# Fitting a helical minibinder to a glucokinase sheet

A β-sheet is an awkward surface for a helix to grip. Its side chains form low ridges, and greasy, aromatic and charged groups can lie close together. A binder has to cover the nonpolar parts without crowding them, while finding partners for any polar groups it takes out of water.

Here the sheet and its neighboring loops belong to glucokinase from the Pseudomonas syringae group, and the binder is a 68-residue, three-helix protein. All structures and outcomes are computational predictions, with no experimental measurements behind them.

Target sequence: DDEYLAVCHGQGKPDRPRVVVGPGTGLGVGTLIKLEGSRWMALPGEGGHADLPIGSAREALLWARLMAEREHVSAEVVLSGAGLLLLYQVSCALDNVEPVLKSPSAITSAALAGDPVAAAVLEQFCVFLGRVVGNNVLIQGGLGGVYIVGGVVPRFIDFFINSGFKRAMAEKGVMSDYFKGLPVWLVTAEYPGLMGSGVALQQAFGSEI

Starting binder: MSEENRRRIEQQVEMALVQFMVEFPGNPDIIEEAVEYLERLLATAESAEEVERKARMFLDRVREEVNR

Modelled complex:
């Protein structure tokens, strides 16, 4: 029915940029700018390839394990469908726990069913997403609002709303008050018509592989 | 047309643009076409429901074109 859900309520500043962030098969990051005369400019960027931000001792340890296996720990490494599975595997390794779940959907299902290991991983995913969104708001001046898009987050809406996402977004030290009143919307609707090809939908909801 | 109705129309246009940005990353020609279409729709639409419907139809057509 509704195409979106307010995760954070607030009145955006209509003449400021909107931040767009979407975990899916990868991590989309972009900007939507309102111009004069009811015009718009879309700036599709590659912000999913910016460095993964960290903000705690545990996150530094997770980061170090990720860095040991790759040349760059971008935000997309963990903020994607495949990234959720990787985050689970790395978290399990850090905690000396056997990683018995084998897919992103198994992880989200187990977390929603109360599995404490899966829930901690999904929580960490939400916190990392918050840090990325917050960074993009600061960099872009994105006080027009934030759109969370893509197919990953809609699979765990209630979990996400109750997660540390909001706190992590605003954890910006002296700039934390910048986020007061910033609206954040989760785009939850799939367009109902024909899914055309499964390719476009799979890209939006990459965790279904 | 009321100011609230105008604001809701604008919000729906924003959502549609966001969908194109997410669904067609790295396709600047598609995104630019979507911007042009939605700007015209914003200029003529009388309700947010009209915008949602027409934007969805346009998106479906683009999906079909990409997958041929």
């Amino acid at each position: 029915d509704d195409e979106y859900l307010a995760v954070c309520h607030g009145q955006g500043k209509p003449d400021r940029p909107r931040v767009v962030v979407g975990p899916g098969t990868g991590l989309g990051v972009g900007t939507l700018i309102k111009l004069e005369g009811s015009r718009w400019m879309a700036l599709p960027g590659e912000g999913g390839h910016a460095d993964l931000p960290i903000g705690s001792a545990r996150e530094a340890l997770l980061w170090a394990r990720l860095m040991a296996e790759r040349e760059h720990v971008s935000a997309e490494v963990v903020l994607s469908g495949a990234g959720l599975l990787l985050l689970y595997q790395v978290s399990c390794a850090l905690d000396n726990v056997e990683p018995v779940l084998k897919s992103p959907s198994a992880i989200t299902s187990a977390a929603l069913a109360g599995d404490p290991v899966a829930a901690a991983v999904l929580e960490q995913f939400c916190v990392f997403l918050g840090r990325v969104v917050g960074n993009n708001v600061l960099i872009q001046g994105g006080l027009g609002g934030v759109y969370i898009v893509g197919g990953v987050v809609p699979r765990f809406i209630d979990f996400f709303i109750n997660s540390g996402f909001k706190r992590a977004m605003a954890e910006k030290g002296v700039m934390s008050d910048y986020f007061k009143g910033l609206p954040v919307w989760l785009v939850t609707a799939e367009y109902p018509g024909l899914m055309g090809s499964g390719v476009a939908l799979q890209q939006a909801f990459g965790s279904e592989i | 047309m009321s100011e609230e109705n105008r604001r809701r129309i604008e919000q729906q246009v924003e959502m549609a643009l966001v969908q194109f940005m997410v669904e067609f990353p790295g396709n600047p020609d598609i995104i630019e076409e979507a911007v042009e279409y939605l700007e015209r729709l914003l200029a003529t639409a009388e309700s947010a429901e009209e915008v949602e419907r027409k934007a969805r139809m346009f998106l479906d057509r683009v999906r079909e074109e990409v997958n041929r």

Each mutant adds one binder substitution to the reference, meaning the best design so far. The first reference is the starting binder, whose position on the target is uncertain.

## 1. E64M

E64M ranks level with the reference and is not kept. It trades a negative charge on helix 3 for a flexible, nonpolar side chain. Neither version settles convincingly on the target, so there are no reliable contacts to compare.

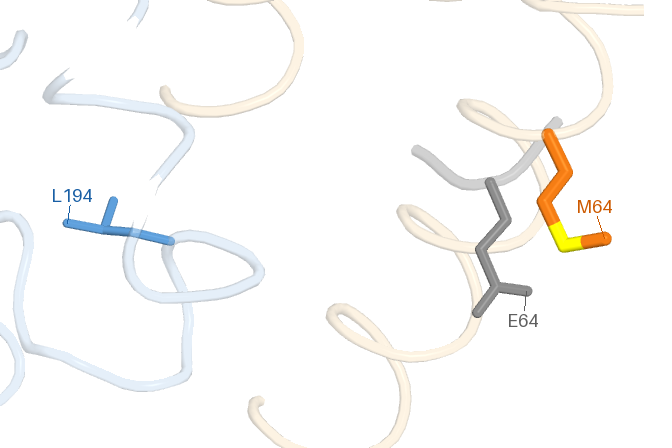
E64M near target Leu194, with the old side chain in gray, the new one in orange and target residues in blue. The close-ups each come from a single predicted structure, whose polar contacts are dashed; the text counts only contacts that most of the models share.

## 2. E52K

E52K ranks better and becomes the reference. The binder now has a credible placement, in which Lys52 on helix 3 hydrogen-bonds to the backbone of target Asp1 and rests against target Glu3. The target's chain begins with three acidic residues, so a positive charge here plausibly fits where a negative one would be repelled.

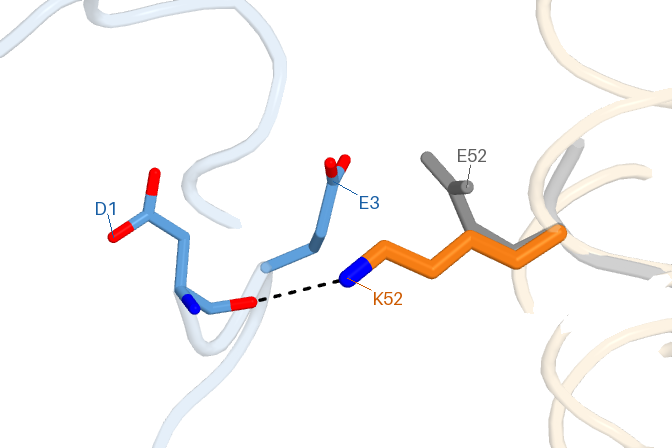
E52K with target Asp1 and Glu3.

## 3. Q19R

Q19R is expected to help, and it is carried forward. Gln19 on helix 1 only grazes target Val187 and Glu190, whereas Arg19 lies against Val187 and forms a salt bridge with target Glu3. Arginine's long hydrocarbon stem and charged tip seem to suit a spot where a nonpolar patch borders acidic loops.

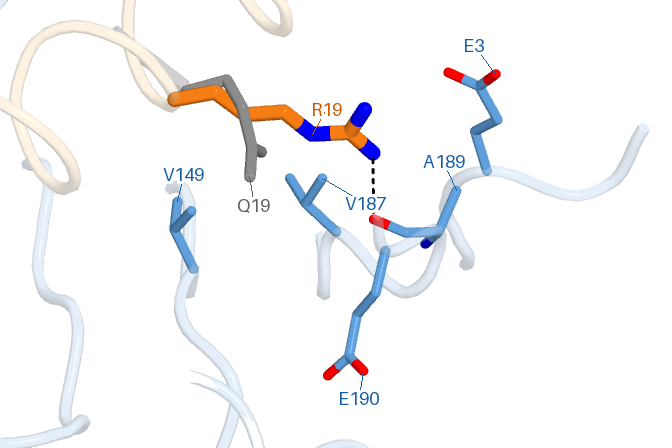
Q19R with target Glu3, Val187 and Glu190.

## 4. E23H

With E23H, the design ranks far worse, and the reference stays. On helix 1, a faint contact with target Gln203 gives way to histidine packing against target Leu194, while binder Val35 picks up target Trp40. However, binder Glu10 loses its salt bridge to target Lys34, its hydrogen bond to Ser38 and its contact with Trp40. Those losses, several turns away, may outweigh the new packing.

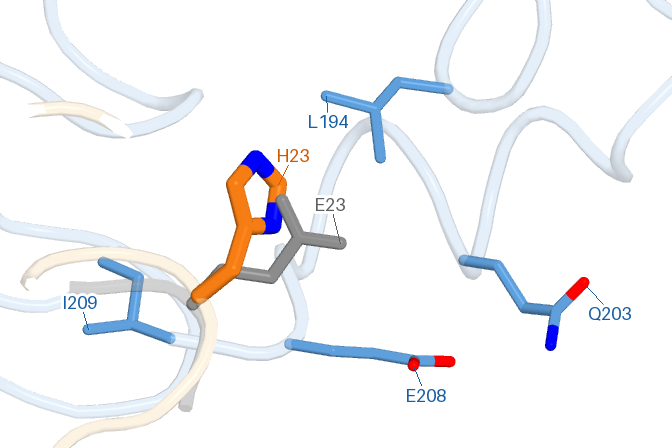
E23H with target Leu194 and Gln203.

## 5. D60E

D60E underperforms in silico and is dropped. Neither acid makes a lasting target contact from this position on helix 3. Elsewhere, binder Gln11 gains target Tyr4, but binder Glu10 lets go of target Ser38 and Trp40, and binder Glu14 loses its hydrogen bond to Trp40. The contacts do not show how one extra methylene causes these shifts.

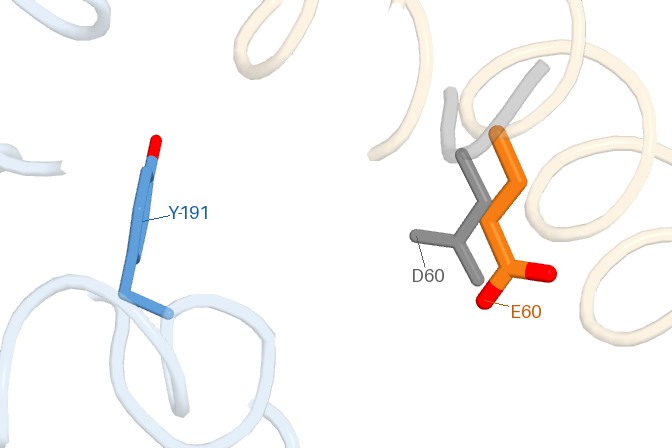
D60E near target Tyr191.

## 6. L42A

L42A outperforms the reference in silico by a wide margin and replaces it. Leu42 on helix 2 touches target Ser38 and Trp40, while alanine keeps only Trp40. Binder Glu10 gains packing against target Lys34 but gives up its hydrogen bond to Ser38, and binder Glu39 stops packing on Trp40.

A smaller side chain may let the helices sit more comfortably around the bulky indole, though the contacts alone do not explain so large a gain.

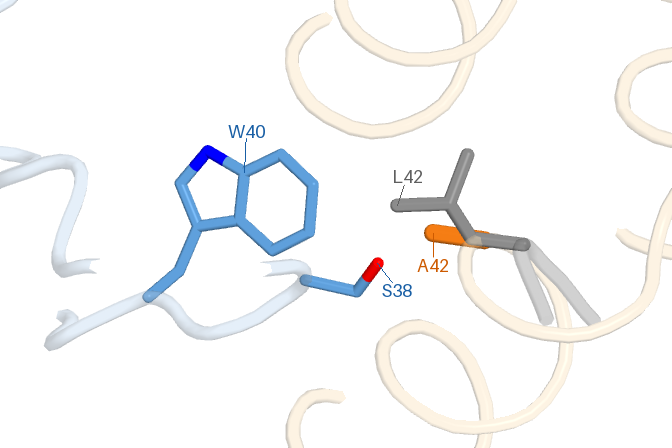
L42A with target Ser38 and Trp40.

## 7. V18I

V18I is computed to be unfavorable, so valine stays. Val18 on helix 1 nestles among target Val20, Tyr147 and Val149. Isoleucine keeps the first two but exchanges Val149 for Leu32. Binder Glu14 and Met15 also stop packing on Tyr147, and binder Gln11 leaves target Trp185. The space appears snug enough that one added carbon nudges the helix off neighboring contacts.

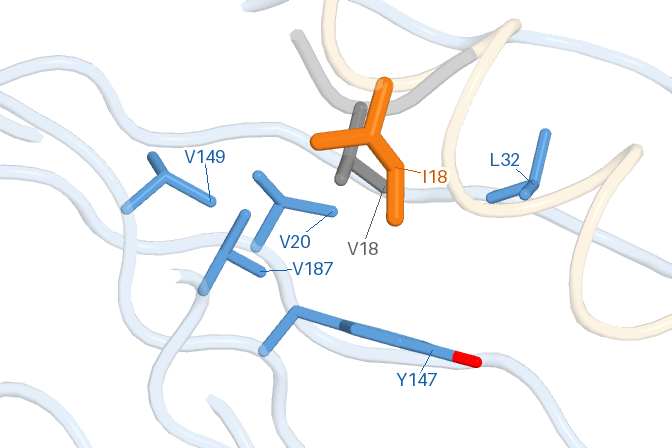
V18I with target Val20, Leu32, Tyr147 and Val149.

## 8. M15V

The M15V mutant ranks better and takes over as the reference. Met15 on helix 1 contacts target Tyr4 and Tyr147, while Val15 keeps Tyr4 and meets Val187 instead. A compact, branched side chain may match this part of the sheet more closely, with less flexibility to give up on binding.

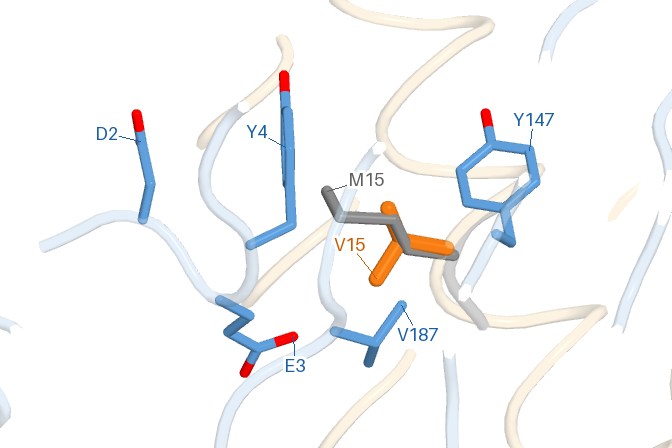
M15V with target Tyr4, Tyr147 and Val187.

## 9. M21L

M21L makes little difference to the ranking and is not adopted. Met21 on helix 1 reaches target Val20, Gly30, Leu32 and Ala42. Leucine retains only Ala42 of these, adding Leu43 and Pro44, and a close approach between the like charges of binder Asp60 and target Glu190 disappears. One nonpolar patch seems to have been traded for another of similar value.

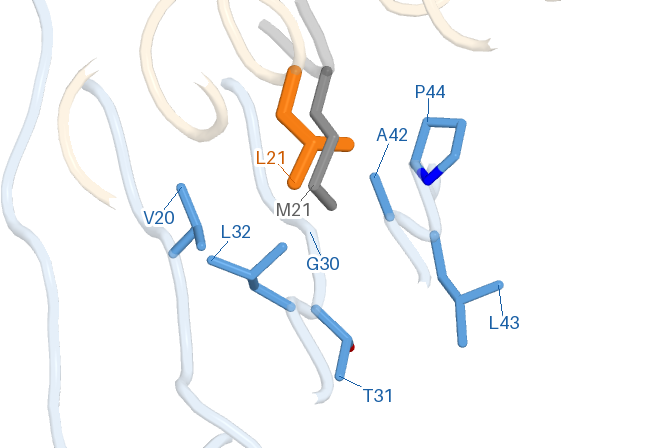
M21L with target Val20, Gly30, Leu32, Ala42, Leu43 and Pro44.

## 10. I31L

I31L is computed to be about neutral, leaving the reference in place. On helix 2, leucine packs against target Ala42 and Pro44, which isoleucine merely brushes. Binder Asp60 moves away from target Glu190, but binder Arg63 also loses its salt bridge to that residue. The gains and the loss may simply cancel.

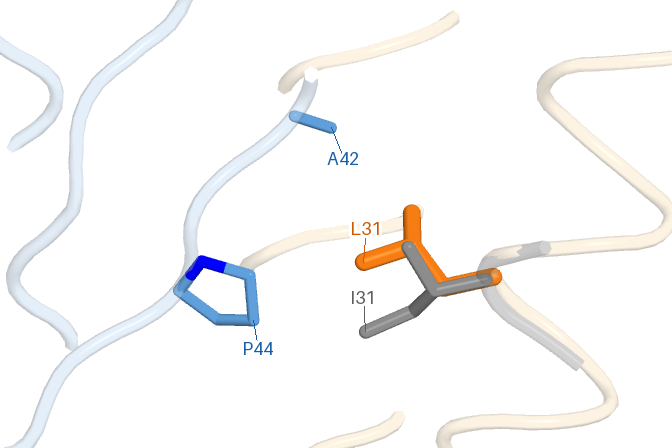
I31L with target Ala42 and Pro44.

## 11. M21W

M21W is expected to hurt and is set aside. Tryptophan keeps methionine's contacts with target Val20, Gly30 and Ala42, loses Leu32, and spreads onto Thr31, Leu43, Pro44 and Phe205. Meanwhile, binder Val15 parts from target Val187 and binder Val22 from target Gly22, although the Asp60 repulsion also eases. Since leucine is tolerated here, the likely problem is bulk: the rigid ring may prop helix 1 away from the sheet.

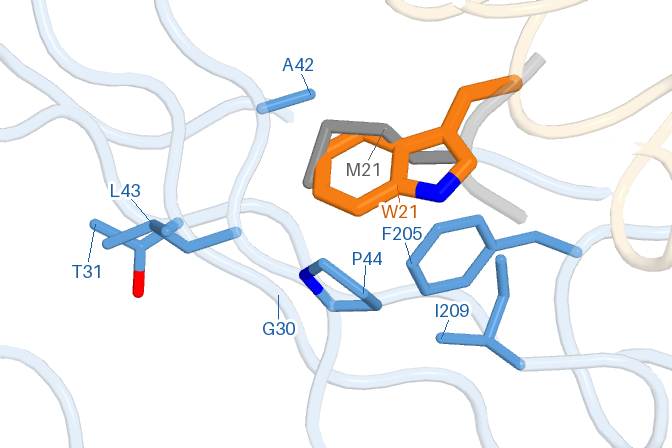
M21W with target Gly30, Thr31, Ala42, Leu43, Pro44 and Phe205.

## 12. A43K

A43K ranks about the same as the reference, which stands. Ala43 on helix 2 scarcely reaches target Ser38, and lysine leans against it. Binder Glu10 swaps its packing on target Lys34 for a hydrogen bond to Ser38, and binder Asp60 draws away from target Glu190. The new charge finds no salt bridge, and the rearrangement brings no net benefit.

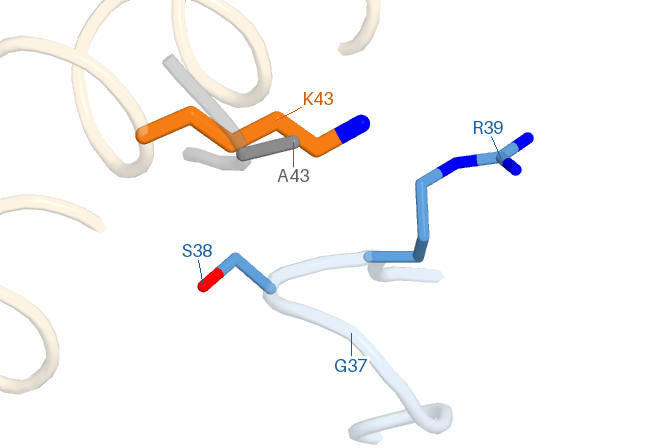
A43K with target Gly37, Ser38 and Arg39.

## 13. V18R

V18R is computed to be strongly unfavorable and is discarded. The binder adopts a different pose, with Arg18 touching target Tyr4 and both packing against and hydrogen-bonding to Tyr147. Valine's contacts with target Val20 and Val149 are gone. A space that disfavors even isoleucine probably cannot house a long, charged side chain.

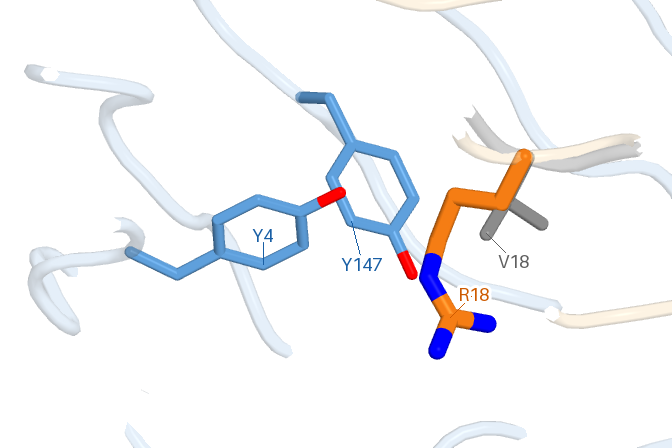
V18R with target Tyr4 and Tyr147, showing the old binder overlaid on the new pose.

## 14. A43L

A43L neither helps nor hurts appreciably in silico, so alanine remains. Like lysine, leucine firms up the faint contact with target Ser38, and binder Glu10 again exchanges packing on target Lys34 for a hydrogen bond to Ser38. Binder Glu39 also regains packing on target Trp40. This polar loop seems to offer little reward for extra hydrophobic surface.

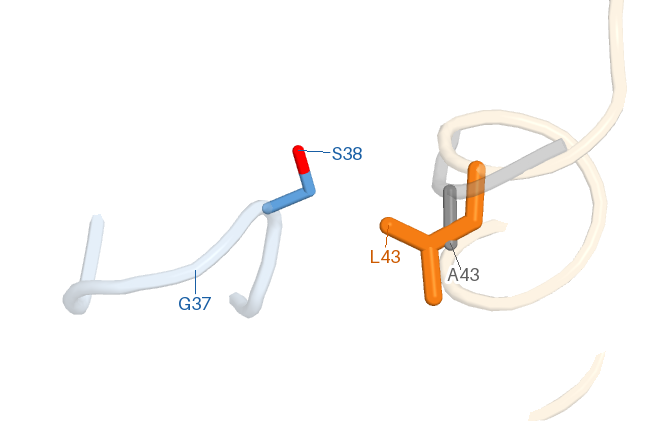
A43L with target Gly37 and Ser38.

## 15. E14Q

E14Q ranks far below the reference and is not retained. Glu14 on helix 1 forms a salt bridge with target Arg18, hydrogen-bonds to Trp40 and Tyr147, and packs against both rings and Leu32. Glutamine preserves that packing and the Tyr147 bond, but loses the Trp40 bond and makes only a hydrogen bond to Arg18. Binder Glu10, Val13 and Met21 also lose packing on target Lys34, Trp40 and Leu32, respectively.

Because the two side chains are nearly the same shape, the result points to the carboxylate itself, which can balance the arginine while accepting hydrogen bonds from both aromatic residues.

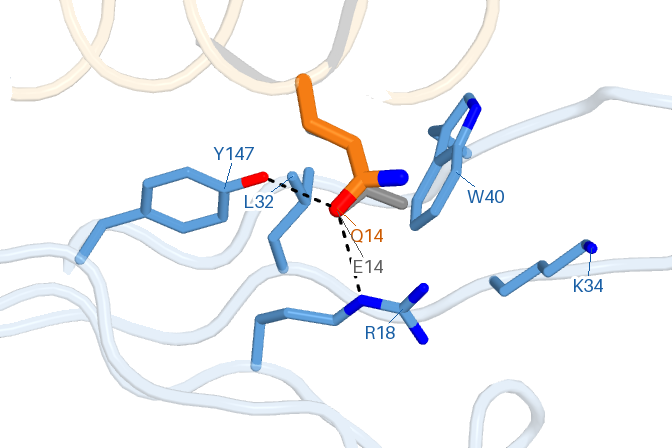
E14Q with target Arg18, Leu32, Trp40 and Tyr147.

## 16. R19Q

R19Q, a return to the starting residue, ranks about even, and arginine stays. In the current reference, Arg19 pairs with target Glu190 rather than Glu3 and hydrogen-bonds to the backbone of Thr188. Glutamine loses both interactions but still packs on target Val187. Arginine's earlier advantage apparently depends on context, perhaps mattering less once L42A and M15V are present.

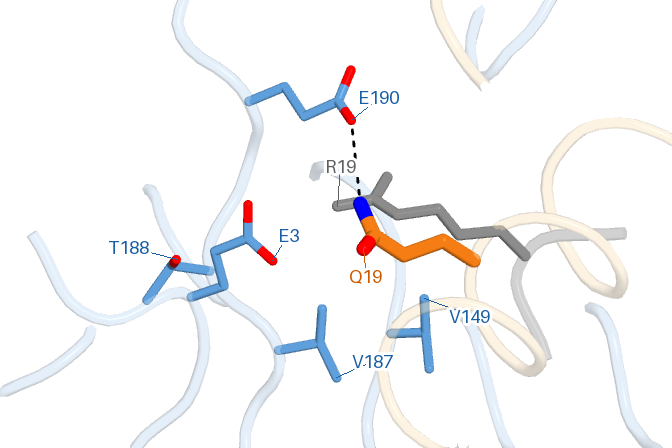
R19Q with target Val187, Thr188 and Glu190.

## 17. A43N

A43N leaves the ranking essentially unchanged and is not carried forward. Asparagine only skims target Gly37 and Ser38, much as alanine skims Ser38. Binder Glu10 and Glu39 shift as they do with leucine, and binder Asp60 moves away from target Glu190. With charged, nonpolar and neutral polar replacements all alike in outcome, position 43 looks peripheral.

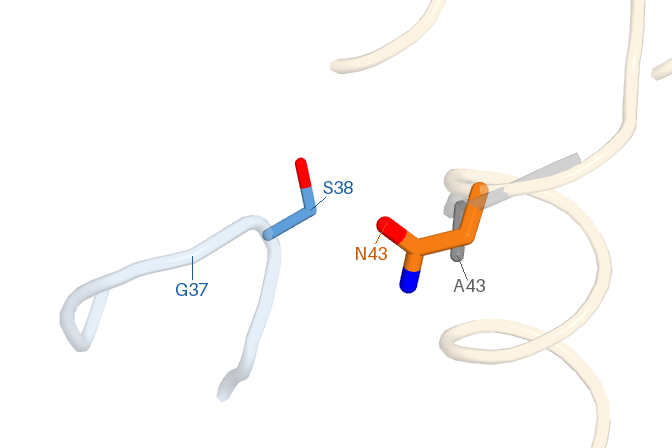
A43N with target Gly37 and Ser38.

## The resulting design

The best design overall is mutant 8, which combines E52K, Q19R, L42A and M15V. It ranks far better than the start, and its interface is predicted with confidence.

Final binder: MSEENRRRIEQQVEVALVRFMVEFPGNPDIIEEAVEYLERLAATAESAEEVKRKARMFLDRVREEVNR

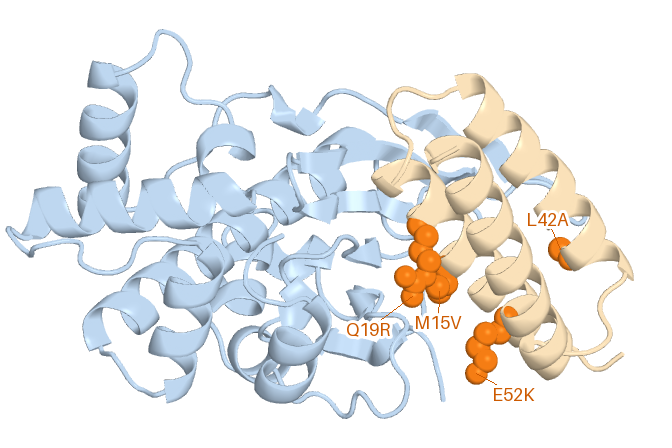
The whole final complex, with the target in pale blue, the binder in pale orange and side chains that differ from the start as orange spheres.

## What this target wants from a binder

The predictions favor an interface carried by helix 1, with an acid at binder position 14 to engage target Arg18, Trp40 and Tyr147. Binder Glu10 supports it by pairing with target Lys34, and binder Gln11 hydrogen-bonds to Tyr147.

Around this polar anchor, they favor modest nonpolar side chains: valine at binder positions 15 and 18, and methionine or leucine at 21. Binder Val13, Leu17 and Val22 extend that surface, though none was varied. On helix 2, alanine is strongly preferred to leucine at position 42, against target Trp40, while position 43 tolerates varied chemistry.

At the acidic edge, the predictions favor lysine over glutamate at binder position 52. Binder Arg56 and Arg63 pair with target Glu3 and Glu190, respectively, and position 19 accepts arginine or glutamine in the final design.

The changes predicted to be most harmful are neutralizing binder Glu14, placing arginine at 18 and placing histidine at 23. Isoleucine at 18, tryptophan at 21 and glutamate at 60 are also best avoided. On this sheet, the models tend to favor side chains that leave helix 1 well seated over those that add contacts at its expense.